# Binding a GrpB family protein across charged and nonpolar surfaces

The site on this bacterial GrpB family protein posed a problem of mixed chemistry. Acidic and basic side chains lay among histidines and nonpolar patches, so a binder had to cover greasy surface without stranding the neighboring charges.

Target sequence: MTSERQNDGPVREVRVVPYDPAWPRQFLEEAERLRAVFGRELVDIHHIGSTSVPGLAAKPIIDILPVVRDIGVVDRFNGAMEELGYEAMGELGLPGRRYFRRTHVRDGFVCHTHHVHVYALGNPEIDRHLAFRDYLRANPEVARRYAELKQELARRFPHDIEGYMDGKDVFIKDVERTALAWWRRR

Starting binder, a 64-residue miniprotein with three helices: QETAAQRAFRALLAEFYQDDPKTPGNRANIAAAFELLADDDDDDDDDRAERARLFRRFDEFLVW

The predicted pose of the binder on its target:
Amino acid sequence: MTSERQNDGPVREVRVVPYDPAWPRQFLEEAERLRAVFGRELVDIHHIGSTSVPGLAAKPIIDILPVVRDIGVVDRFNGAMEELGYEAMGELGLPGRRYFRRTHVRDGFVCHTHHVHVYALGNPEIDRHLAFRDYLRANPEVARRYAELKQELARRFPHDIEGYMDGKDVFIKDVERTALAWWRRR
Amino acid sequence: QETAAQRAFRALLAEFYQDDPKTPGNRANIAAAFELLADDDDDDDDDRAERARLFRRFDEFLVW
């Protein structure tokens, strides 16, 4: 008679790691694979999220934003995405998006390595992500303060997503507002 | 029986933790989100907009 933990495996923590200078190269390598999948539907492809900002501590997951001509056509590529190791998740709650996640099994854990957020040209979510990224890239002291905040919150709330989110909510909202105003004037 | 929207939300939370969110510390807002998502009738524009705002908030916190 053997009895071990019956579900979920080890409890996972909120993981925020120091910036890794390999992240831009990991983005570029995956962007080339995605360019081959989307072909002529692809208008542009962007590195987004915290891993796209030098010096910013982040979850070590590469967030990628392909811009396509027609979001409805993206579903035709689900098979090719699956051949690259992605799971197609549909809109994952955001109308007009297609979401894909790529996973890796390490030491018995499923670890997500890449998240792909596809939007059609003209979707305002594109501007929101690019403005946030470009503002932090242009203001490294703001990015450094955010990195410190995230690392403190991850230590303080390792198992409490709401505590982590509440702790960064004011910062994210202030930066988003500032970044969009700044970006639109450029 | 979870709705499609509830399954999507669970999957979104798991992206952040790489974990099932069944044991979060402050559960009130997450429980309220699951209750909001329990109704599959999303033809109402206000309900659809509120659902999208919920997912965008969590997605933004997980991406950034």
């Amino acid at each position: 008679m053997t009895s071990e933990r019956q579900n979920d495996g080890p409890v996972r923590e909120v993981r925020v790691v120091p910036y890794d200078p390999a992240w831009p190269r990991q983005f570029l390598e995956e962007a080339e694979r995605l360019r081959a999948v989307f072909g002529r539907e692809l208008v542009d492809i962007h590195h987004i999220g915290s891993t796209s900002v030098p010096g910013l501590a982040a979850k070590p997951i590469i967030d990628i934003l392909p811009v396509v001509r027609d979001i409805g056509v993206v579903d035709r590529f689900n098979g090719a995405m699956e051949e690259l190791g992605y799971e197609a998740m549909g809109e994952l709650g955001l109308p007009g998006r297609r979401y894909f996640r790529r996973t890796h099994v390490r030491d018995g854990f499923v670890c997500h390595t890449h998240h792909v957020h596809v939007y059609a040209l003209g979707n305002p979510e594109i501007d929101r992500h690019l403005a946030f990224r470009d503002y932090l890239r242009a203001n490294p002291e703001v990015a450094r303060r955010y990195a410190e905040l995230k690392q403190e919150l991850a230590r303080r709330f390792p198992h409490d997503i709401e505590g982590y989110m509440d702790g960064k909510d004011v910062f994210i909202k202030d930066v988003e507002r500032t970044a969009l105003a700044w970006w639109r004037r450029r | 029986q979870e709705t499609a929207a509830q399954r999507a939300f669970r999957a979104l939370l798991a992206e952040f933790y790489q974990d099932d969110p069944k044991t979060p510390g402050n559960r009130a807002n997450i429980a309220a989100a699951f209750e909001l998502l329990a109704d599959d009738d999303d033809d109402d524009d206000d309900d659809r907009a509120e659902r999208a705002r919920l997912f965008r908030r969590f997605d933004e916190f997980l991406v950034w």

All structures and outcomes here came from computational prediction, not from experiment. Each variant was built on, and compared with, the best design so far. Edits always refer to the binder, and three-letter residue names to the target unless marked otherwise.

## The loop and the histidine patch

The first variant changed aspartate 19 to proline in a loop and phenylalanine 34 to alanine in helix 2. Neither old residue had a steady target contact. The variant looked like a better binder in the prediction and was kept. The proline grazed Val110, the alanine grazed Leu92, and the pose shifted, bringing the binder's Arg10 into a salt bridge with Glu162. The repositioning may have mattered more than either light contact.

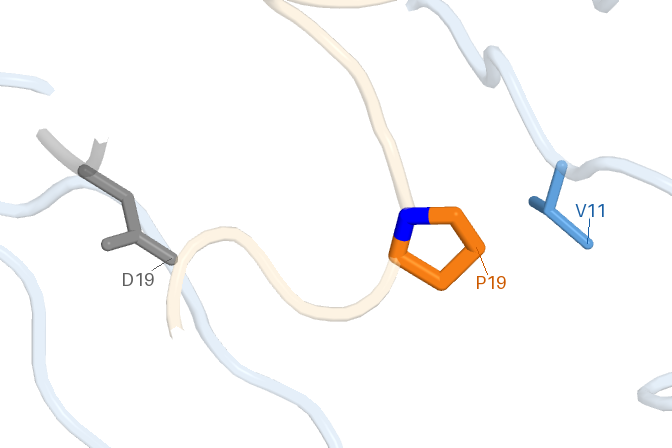
Aspartate 19 to proline near Val11, with the old binder overlaid on the new pose, the old side chain gray, the new orange and target residues blue. These views use one predicted model apiece and draw its polar contacts as dashes; the text goes by what most predictions agree on, which may be fewer bonds.

Next came phenylalanine 16 to leucine in helix 1 and arginine 56 to lysine in helix 3. The ring had packed against Tyr99, Arg101, His112 and His115, while the arginine paired with Glu125 beside Arg128. Given these edits, the model expected diminished binding. Lysine preserved the arginine's contacts, but leucine only brushed His112, pointing to the lost ring as the likelier cause.

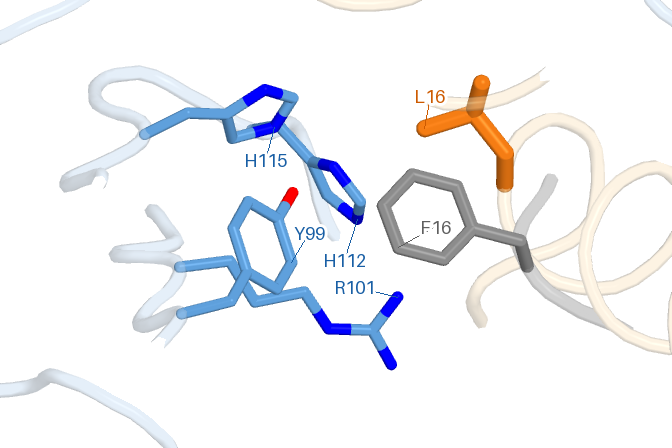
Phenylalanine 16 to leucine, with Tyr99, Arg101, His112 and His115.

## Helix 3 and the terminal pocket

Arginine 56 to tyrosine was combined with arginine 57 to valine, the latter replacing a residue that touched Met165 and paired with Asp166. Predicted binding underperformed the best design so far. Tyrosine packed against Arg128 and Lys173 and hydrogen-bonded to Glu176, while valine made only glancing contacts. Both arginines' salt bridges disappeared, and the one at 57 may have been harder to spare.

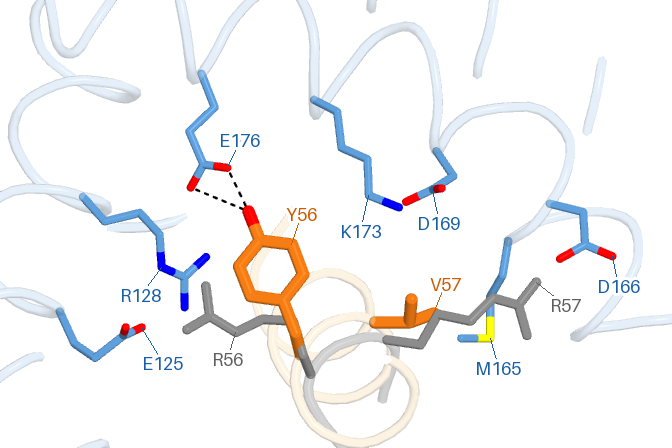
Arginine 56 to tyrosine and arginine 57 to valine, with Glu125, Arg128, Met165 and Asp166.

Another variant carried aspartate 20 to leucine, arginine 27 to tyrosine and tryptophan 64 to lysine. The aspartate had skimmed Val110, the arginine had paired with Glu82, and the terminal tryptophan had filled a pocket lined by Gly49, Ser50, Val53, Phe132, Arg133 and Leu136. It looked like a worse binder in the model. Leucine and tyrosine made little contact. Lysine kept the backbone hydrogen bonds and reached Glu176 but left much of the pocket empty, a plausible cost.

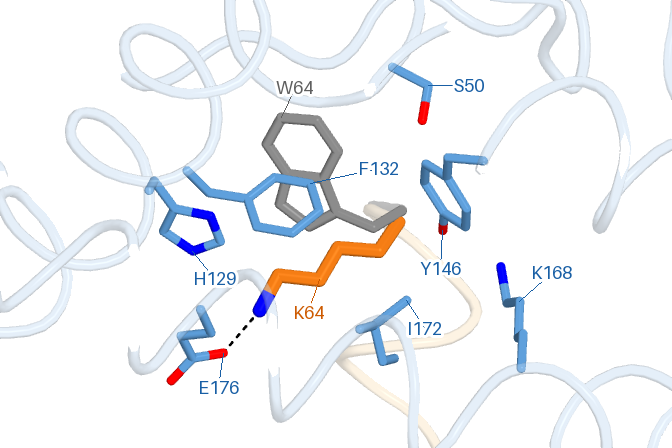
Tryptophan 64 to lysine, with Ser50, His129, Phe132 and Glu176.

## Contacts along the helices

In helix 1, leucine 13 to methionine accompanied phenylalanine 16 to serine. The leucine had rested on Ile161, Glu162 and Met165, and the ring on the histidine patch. The model expected greatly diminished binding. Methionine kept the leucine's partners, whereas serine scarcely reached Arg101 and His112, again suggesting that position 16 needed a broad face.

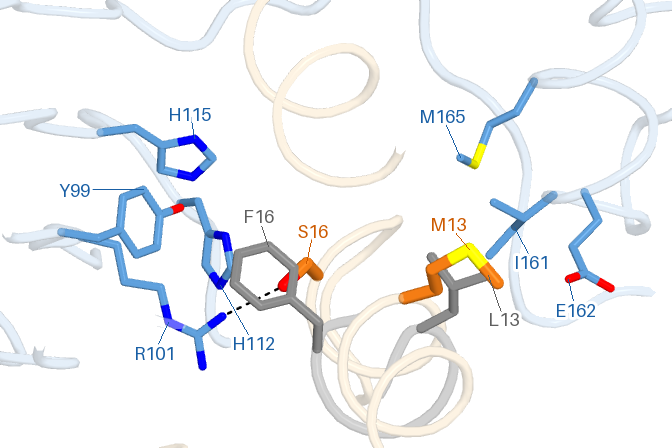
Phenylalanine 16 to serine and leucine 13 to methionine, with His112, His115, Ile161 and Met165.

Alanine 31 to isoleucine altered a position with no steady contact, and valine 63 to threonine one that touched Ile48, Asp63 and His129. Computed binding outperformed the best design so far, and both edits were retained. Isoleucine reached Met89, probably adding useful nonpolar packing. Threonine kept the valine's contacts, including the backbone hydrogen bond to Ser50, and its hydroxyl may have suited the polar neighbors.

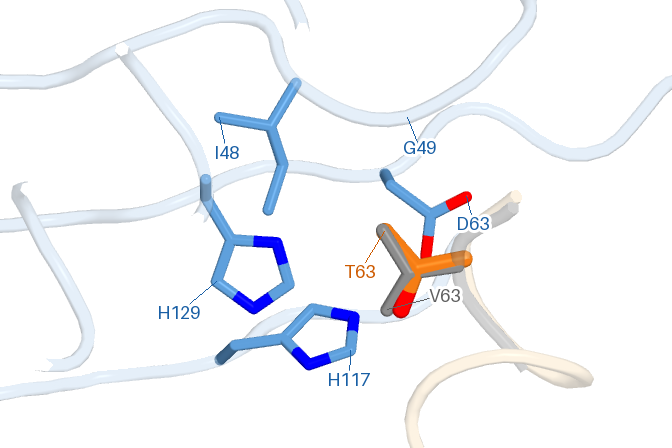
Valine 63 to threonine, with Ile48, Asp63, His117 and His129.

Glutamine 18 to alanine, lysine 22 to threonine, arginine 56 to isoleucine and leucine 62 to isoleucine came together. The glutamine had grazed Arg12, the lysine lacked a steady partner, the arginine lay between Glu125 and Arg128, and the leucine touched Tyr99. This variant looked like a better binder in the prediction and was carried forward. Positions 18 and 62 kept their contacts, and threonine gained Val110. Isoleucine 56 packed against Arg128 without like-charge repulsion, perhaps offsetting the lost salt bridge.

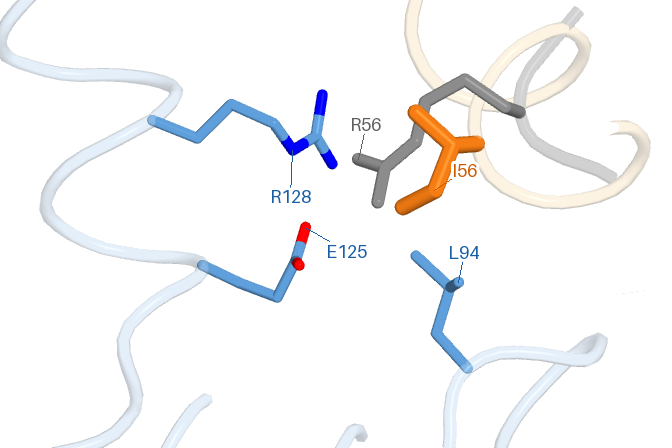
Arginine 56 to isoleucine, with Leu94, Glu125 and Arg128.

## Aromatic positions and their neighbors

The next edits were leucine 13 to phenylalanine, alanine 34 to glycine and phenylalanine 61 to proline. Besides the leucine's contacts around Glu162, the alanine had brushed Leu92 and the ring had covered Ile161, Tyr164, Met165 and Lys168. The model expected far weaker binding and could not place the binder reliably. No contacts could be read, though proline and glycine both tend to destabilize helices.

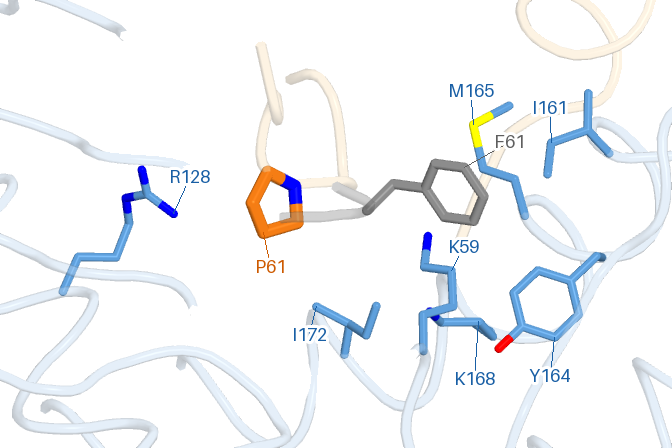
Phenylalanine 61 to proline, overlaid on the earlier pose, with Ile161, Tyr164, Met165 and Lys168.

Arginine 10 to glycine, phenylalanine 16 to alanine and isoleucine 31 to tyrosine replaced the respective partners of Glu162, of Tyr99 and His115, and of Met89. Predicted binding fell far short of the best design so far. The placement was uncertain, but losing a salt bridge and an aromatic contact together could have been responsible.

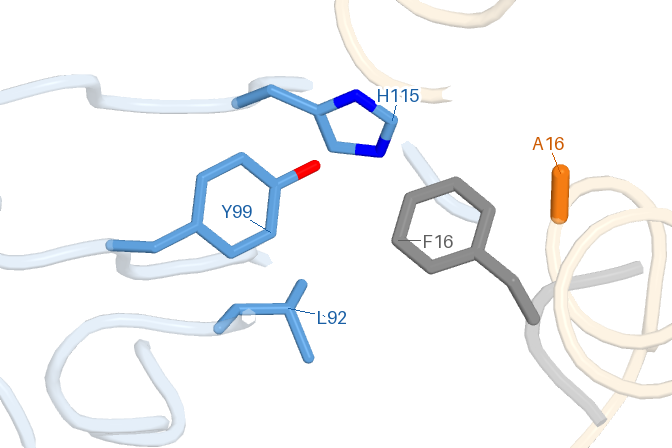
Phenylalanine 16 to alanine, with Leu92, Tyr99 and His115.

One variant joined alanine 14 to aspartate, alanine 18 to glutamine, alanine 34 to leucine and tryptophan 64 to histidine. The alanines had lightly touched Arg12 (14 and 18) or Leu92 (34), and the tryptophan had occupied its pocket. It looked like a much worse binder in the model. Although aspartate paired with Arg12 and leucine packed against Leu92, glutamine found no steady partner and histidine lost most of the pocket. The smaller ring probably could not substitute for indole.

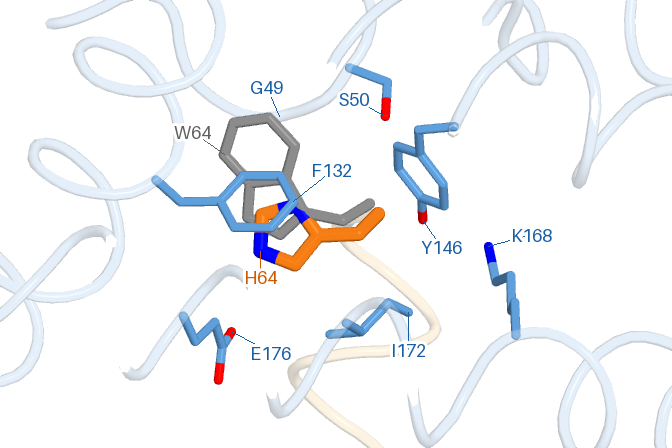
Tryptophan 64 to histidine, with Gly49, Ser50, Phe132 and Ile172.

Tyrosine 17 to phenylalanine, phenylalanine 55 to valine and phenylalanine 61 to glutamine followed. The tyrosine had touched Arg12 and Ile161 and hydrogen-bonded to Lys59, ring 55 had met Gly93, and ring 61 had lain across Met165 and Lys168. Given these edits, the model expected improved binding, and all were kept. Phenylalanine retained Ile161, valine added Leu94, and glutamine hydrogen-bonded to the Met165 backbone. Position 61 evidently did not require a ring, perhaps because glutamine could both pack and bond.

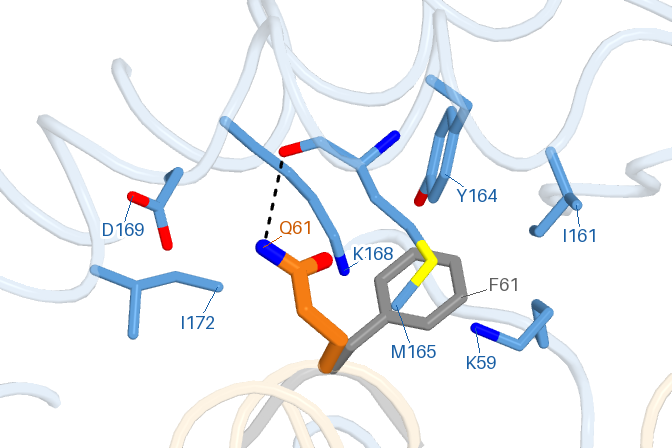
Phenylalanine 61 to glutamine, with Tyr164, Met165 and Lys168.

Proline 21 to serine, arginine 27 to tryptophan and phenylalanine 58 to leucine were then combined. The proline had packed against Thr103, Val110 and His112, the arginine had touched Glu87 and Met89 and bonded to the Ala88 backbone, and the ring had met Leu92. Modelled binding badly underperformed the best design so far. With no dependable pose, the cause remained unresolved.

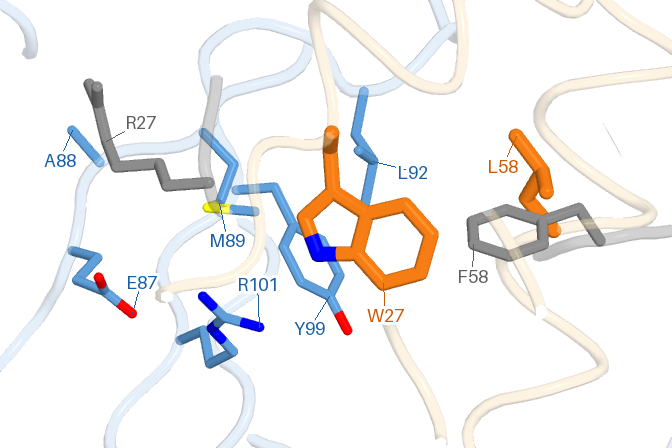
Arginine 27 to tryptophan and phenylalanine 58 to leucine, overlaid on the earlier pose, with Glu87, Ala88, Met89 and Leu92.

## The charged rim and nearby packing

A further variant contained leucine 13 to arginine, isoleucine 30 to valine, alanine 33 to leucine and alanine 38 to arginine. Position 13 had touched Glu162 and Met165, 30 had touched Met89, 33 nothing steadily, and 38 Gly93. It looked like neither a better nor a worse binder in the prediction and was not adopted. Positions 30 and 33 behaved as before, while the arginines paired with Asp166 and Glu91. Such salt bridges may barely repay the cost of shedding water.

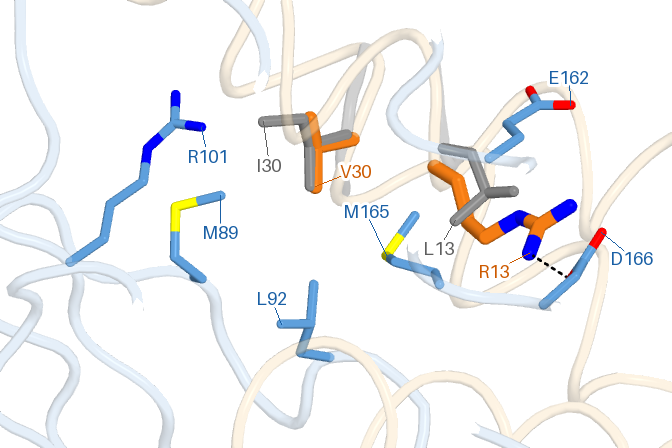
Leucine 13 to arginine and isoleucine 30 to valine, with Met89, Glu162, Met165 and Asp166.

Leucine 13 to glutamate changed the same contact, alongside alanine 14 to methionine at a position without a steady partner. The model expected diminished binding. Methionine reached Arg12 and Ile161, but glutamate kept only Met165, and the binder's Arg10 lost its salt bridge. A negative charge near Glu162 and Asp166 was probably unwelcome.

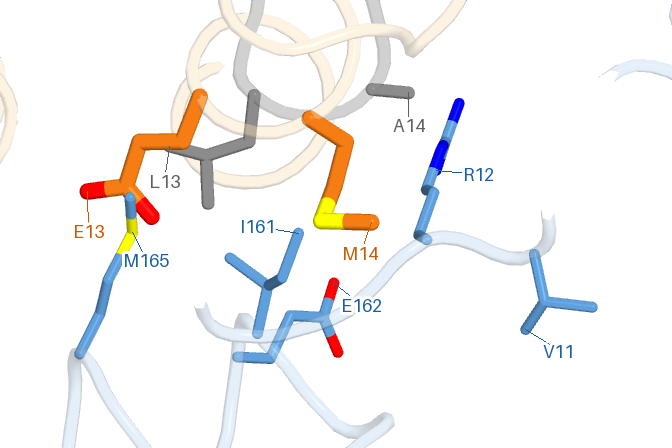
Leucine 13 to glutamate and alanine 14 to methionine, with Arg12, Ile161, Glu162 and Met165.

Arginine 27 to lysine, arginine 57 to methionine and glutamate 60 to aspartate came next. The old residues had engaged, respectively, the strand around Ala88, the acids Asp166 and Asp169, and Ile172 and Lys173. Predicted binding trailed the best design so far by a wide margin, and no reliable pose emerged. Neutralizing position 57 was one plausible cause.

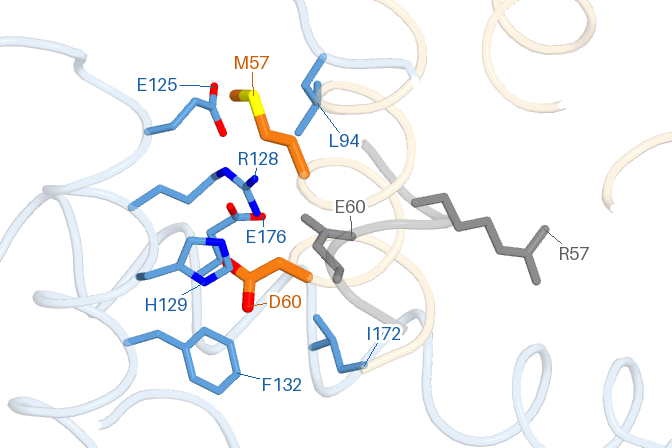
Glutamate 60 to aspartate and arginine 57 to methionine, overlaid on the earlier pose, with Arg128, Ile172 and Glu176.

Leucine 13 to arginine returned with glutamate 60 to methionine. The glutamate had paired with Lys173 but sat close to Asp169 and Glu176. The variant looked about equal in predicted binding and was set aside. Arginine again found Asp166, and methionine packed against Arg128, Phe132 and Ile172. New packing and relieved repulsion may have balanced the salt bridges lost here and at the binder's Arg10 and Asp59.

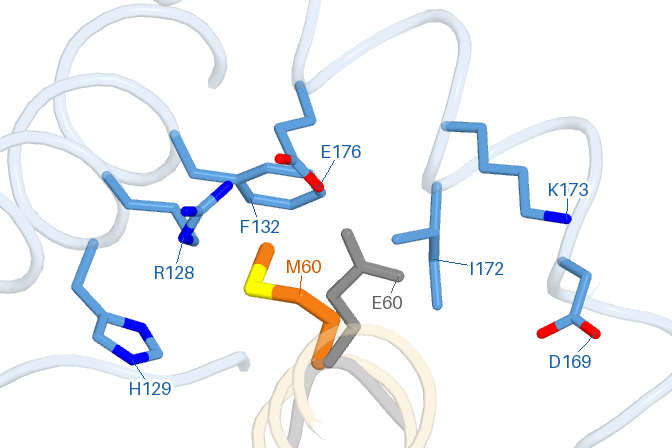
Glutamate 60 to methionine, with Arg128, Phe132, Ile172 and Lys173.

Phenylalanine 17 to leucine, isoleucine 30 to valine, isoleucine 31 to asparagine and isoleucine 62 to threonine altered contacts with Ile161 (17), Met89 (30 and 31) and Tyr99 (62). The model expected much weaker binding and gave no trustworthy placement. Thinning several nonpolar contacts at once was the likely difficulty.

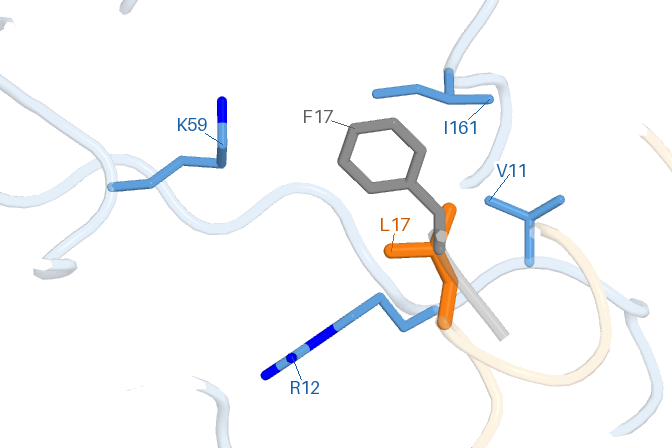
Phenylalanine 17 to leucine, overlaid on the earlier pose, with Arg12, Lys59 and Ile161.

## The assembled interface

The best design overall was the variant that introduced the binder's Phe17, Val55 and Gln61 on top of the earlier retained edits. It was predicted to bind far better than the start, with a confidently modelled interface.

Final sequence: QETAAQRAFRALLAEFFAPDPTTPGNRANIIAAAELLADDDDDDDDDRAERARLVIRFDEQITW

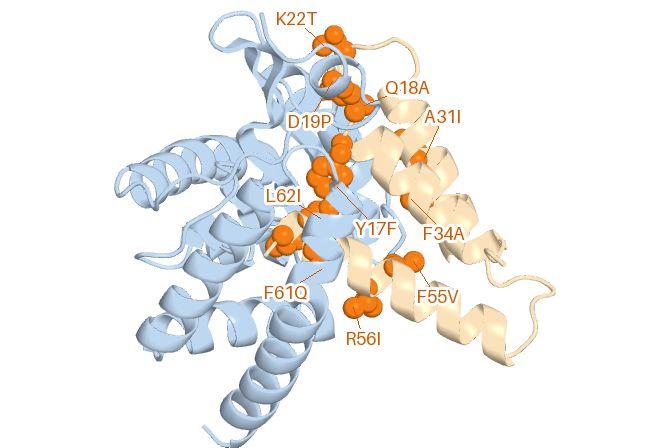
The final complex, with the target pale blue, the binder pale orange and side chains differing from the start as orange spheres.

Edits came in groups, so individual preferences remain inferences. The predictions favored tryptophan at binder position 64 for the Phe132 pocket and phenylalanine at 16 against His112 and His115. They favored nonpolar side chains at 30 and 31 on Met89, at 17 on Ile161 and at 62 on Tyr99, with prolines at 19 and 21 in the loop. Arginines at 10 and 57 suited the acidic rim, arginine 27 the Ala88 backbone, and glutamine 61 the Met165 backbone.

The predictions disfavored smaller residues at 16 or 64, an acid at 13, loss of the charge at 57, and proline or glycine substitutions within the helices. Extra salt bridges did not reliably improve predicted binding.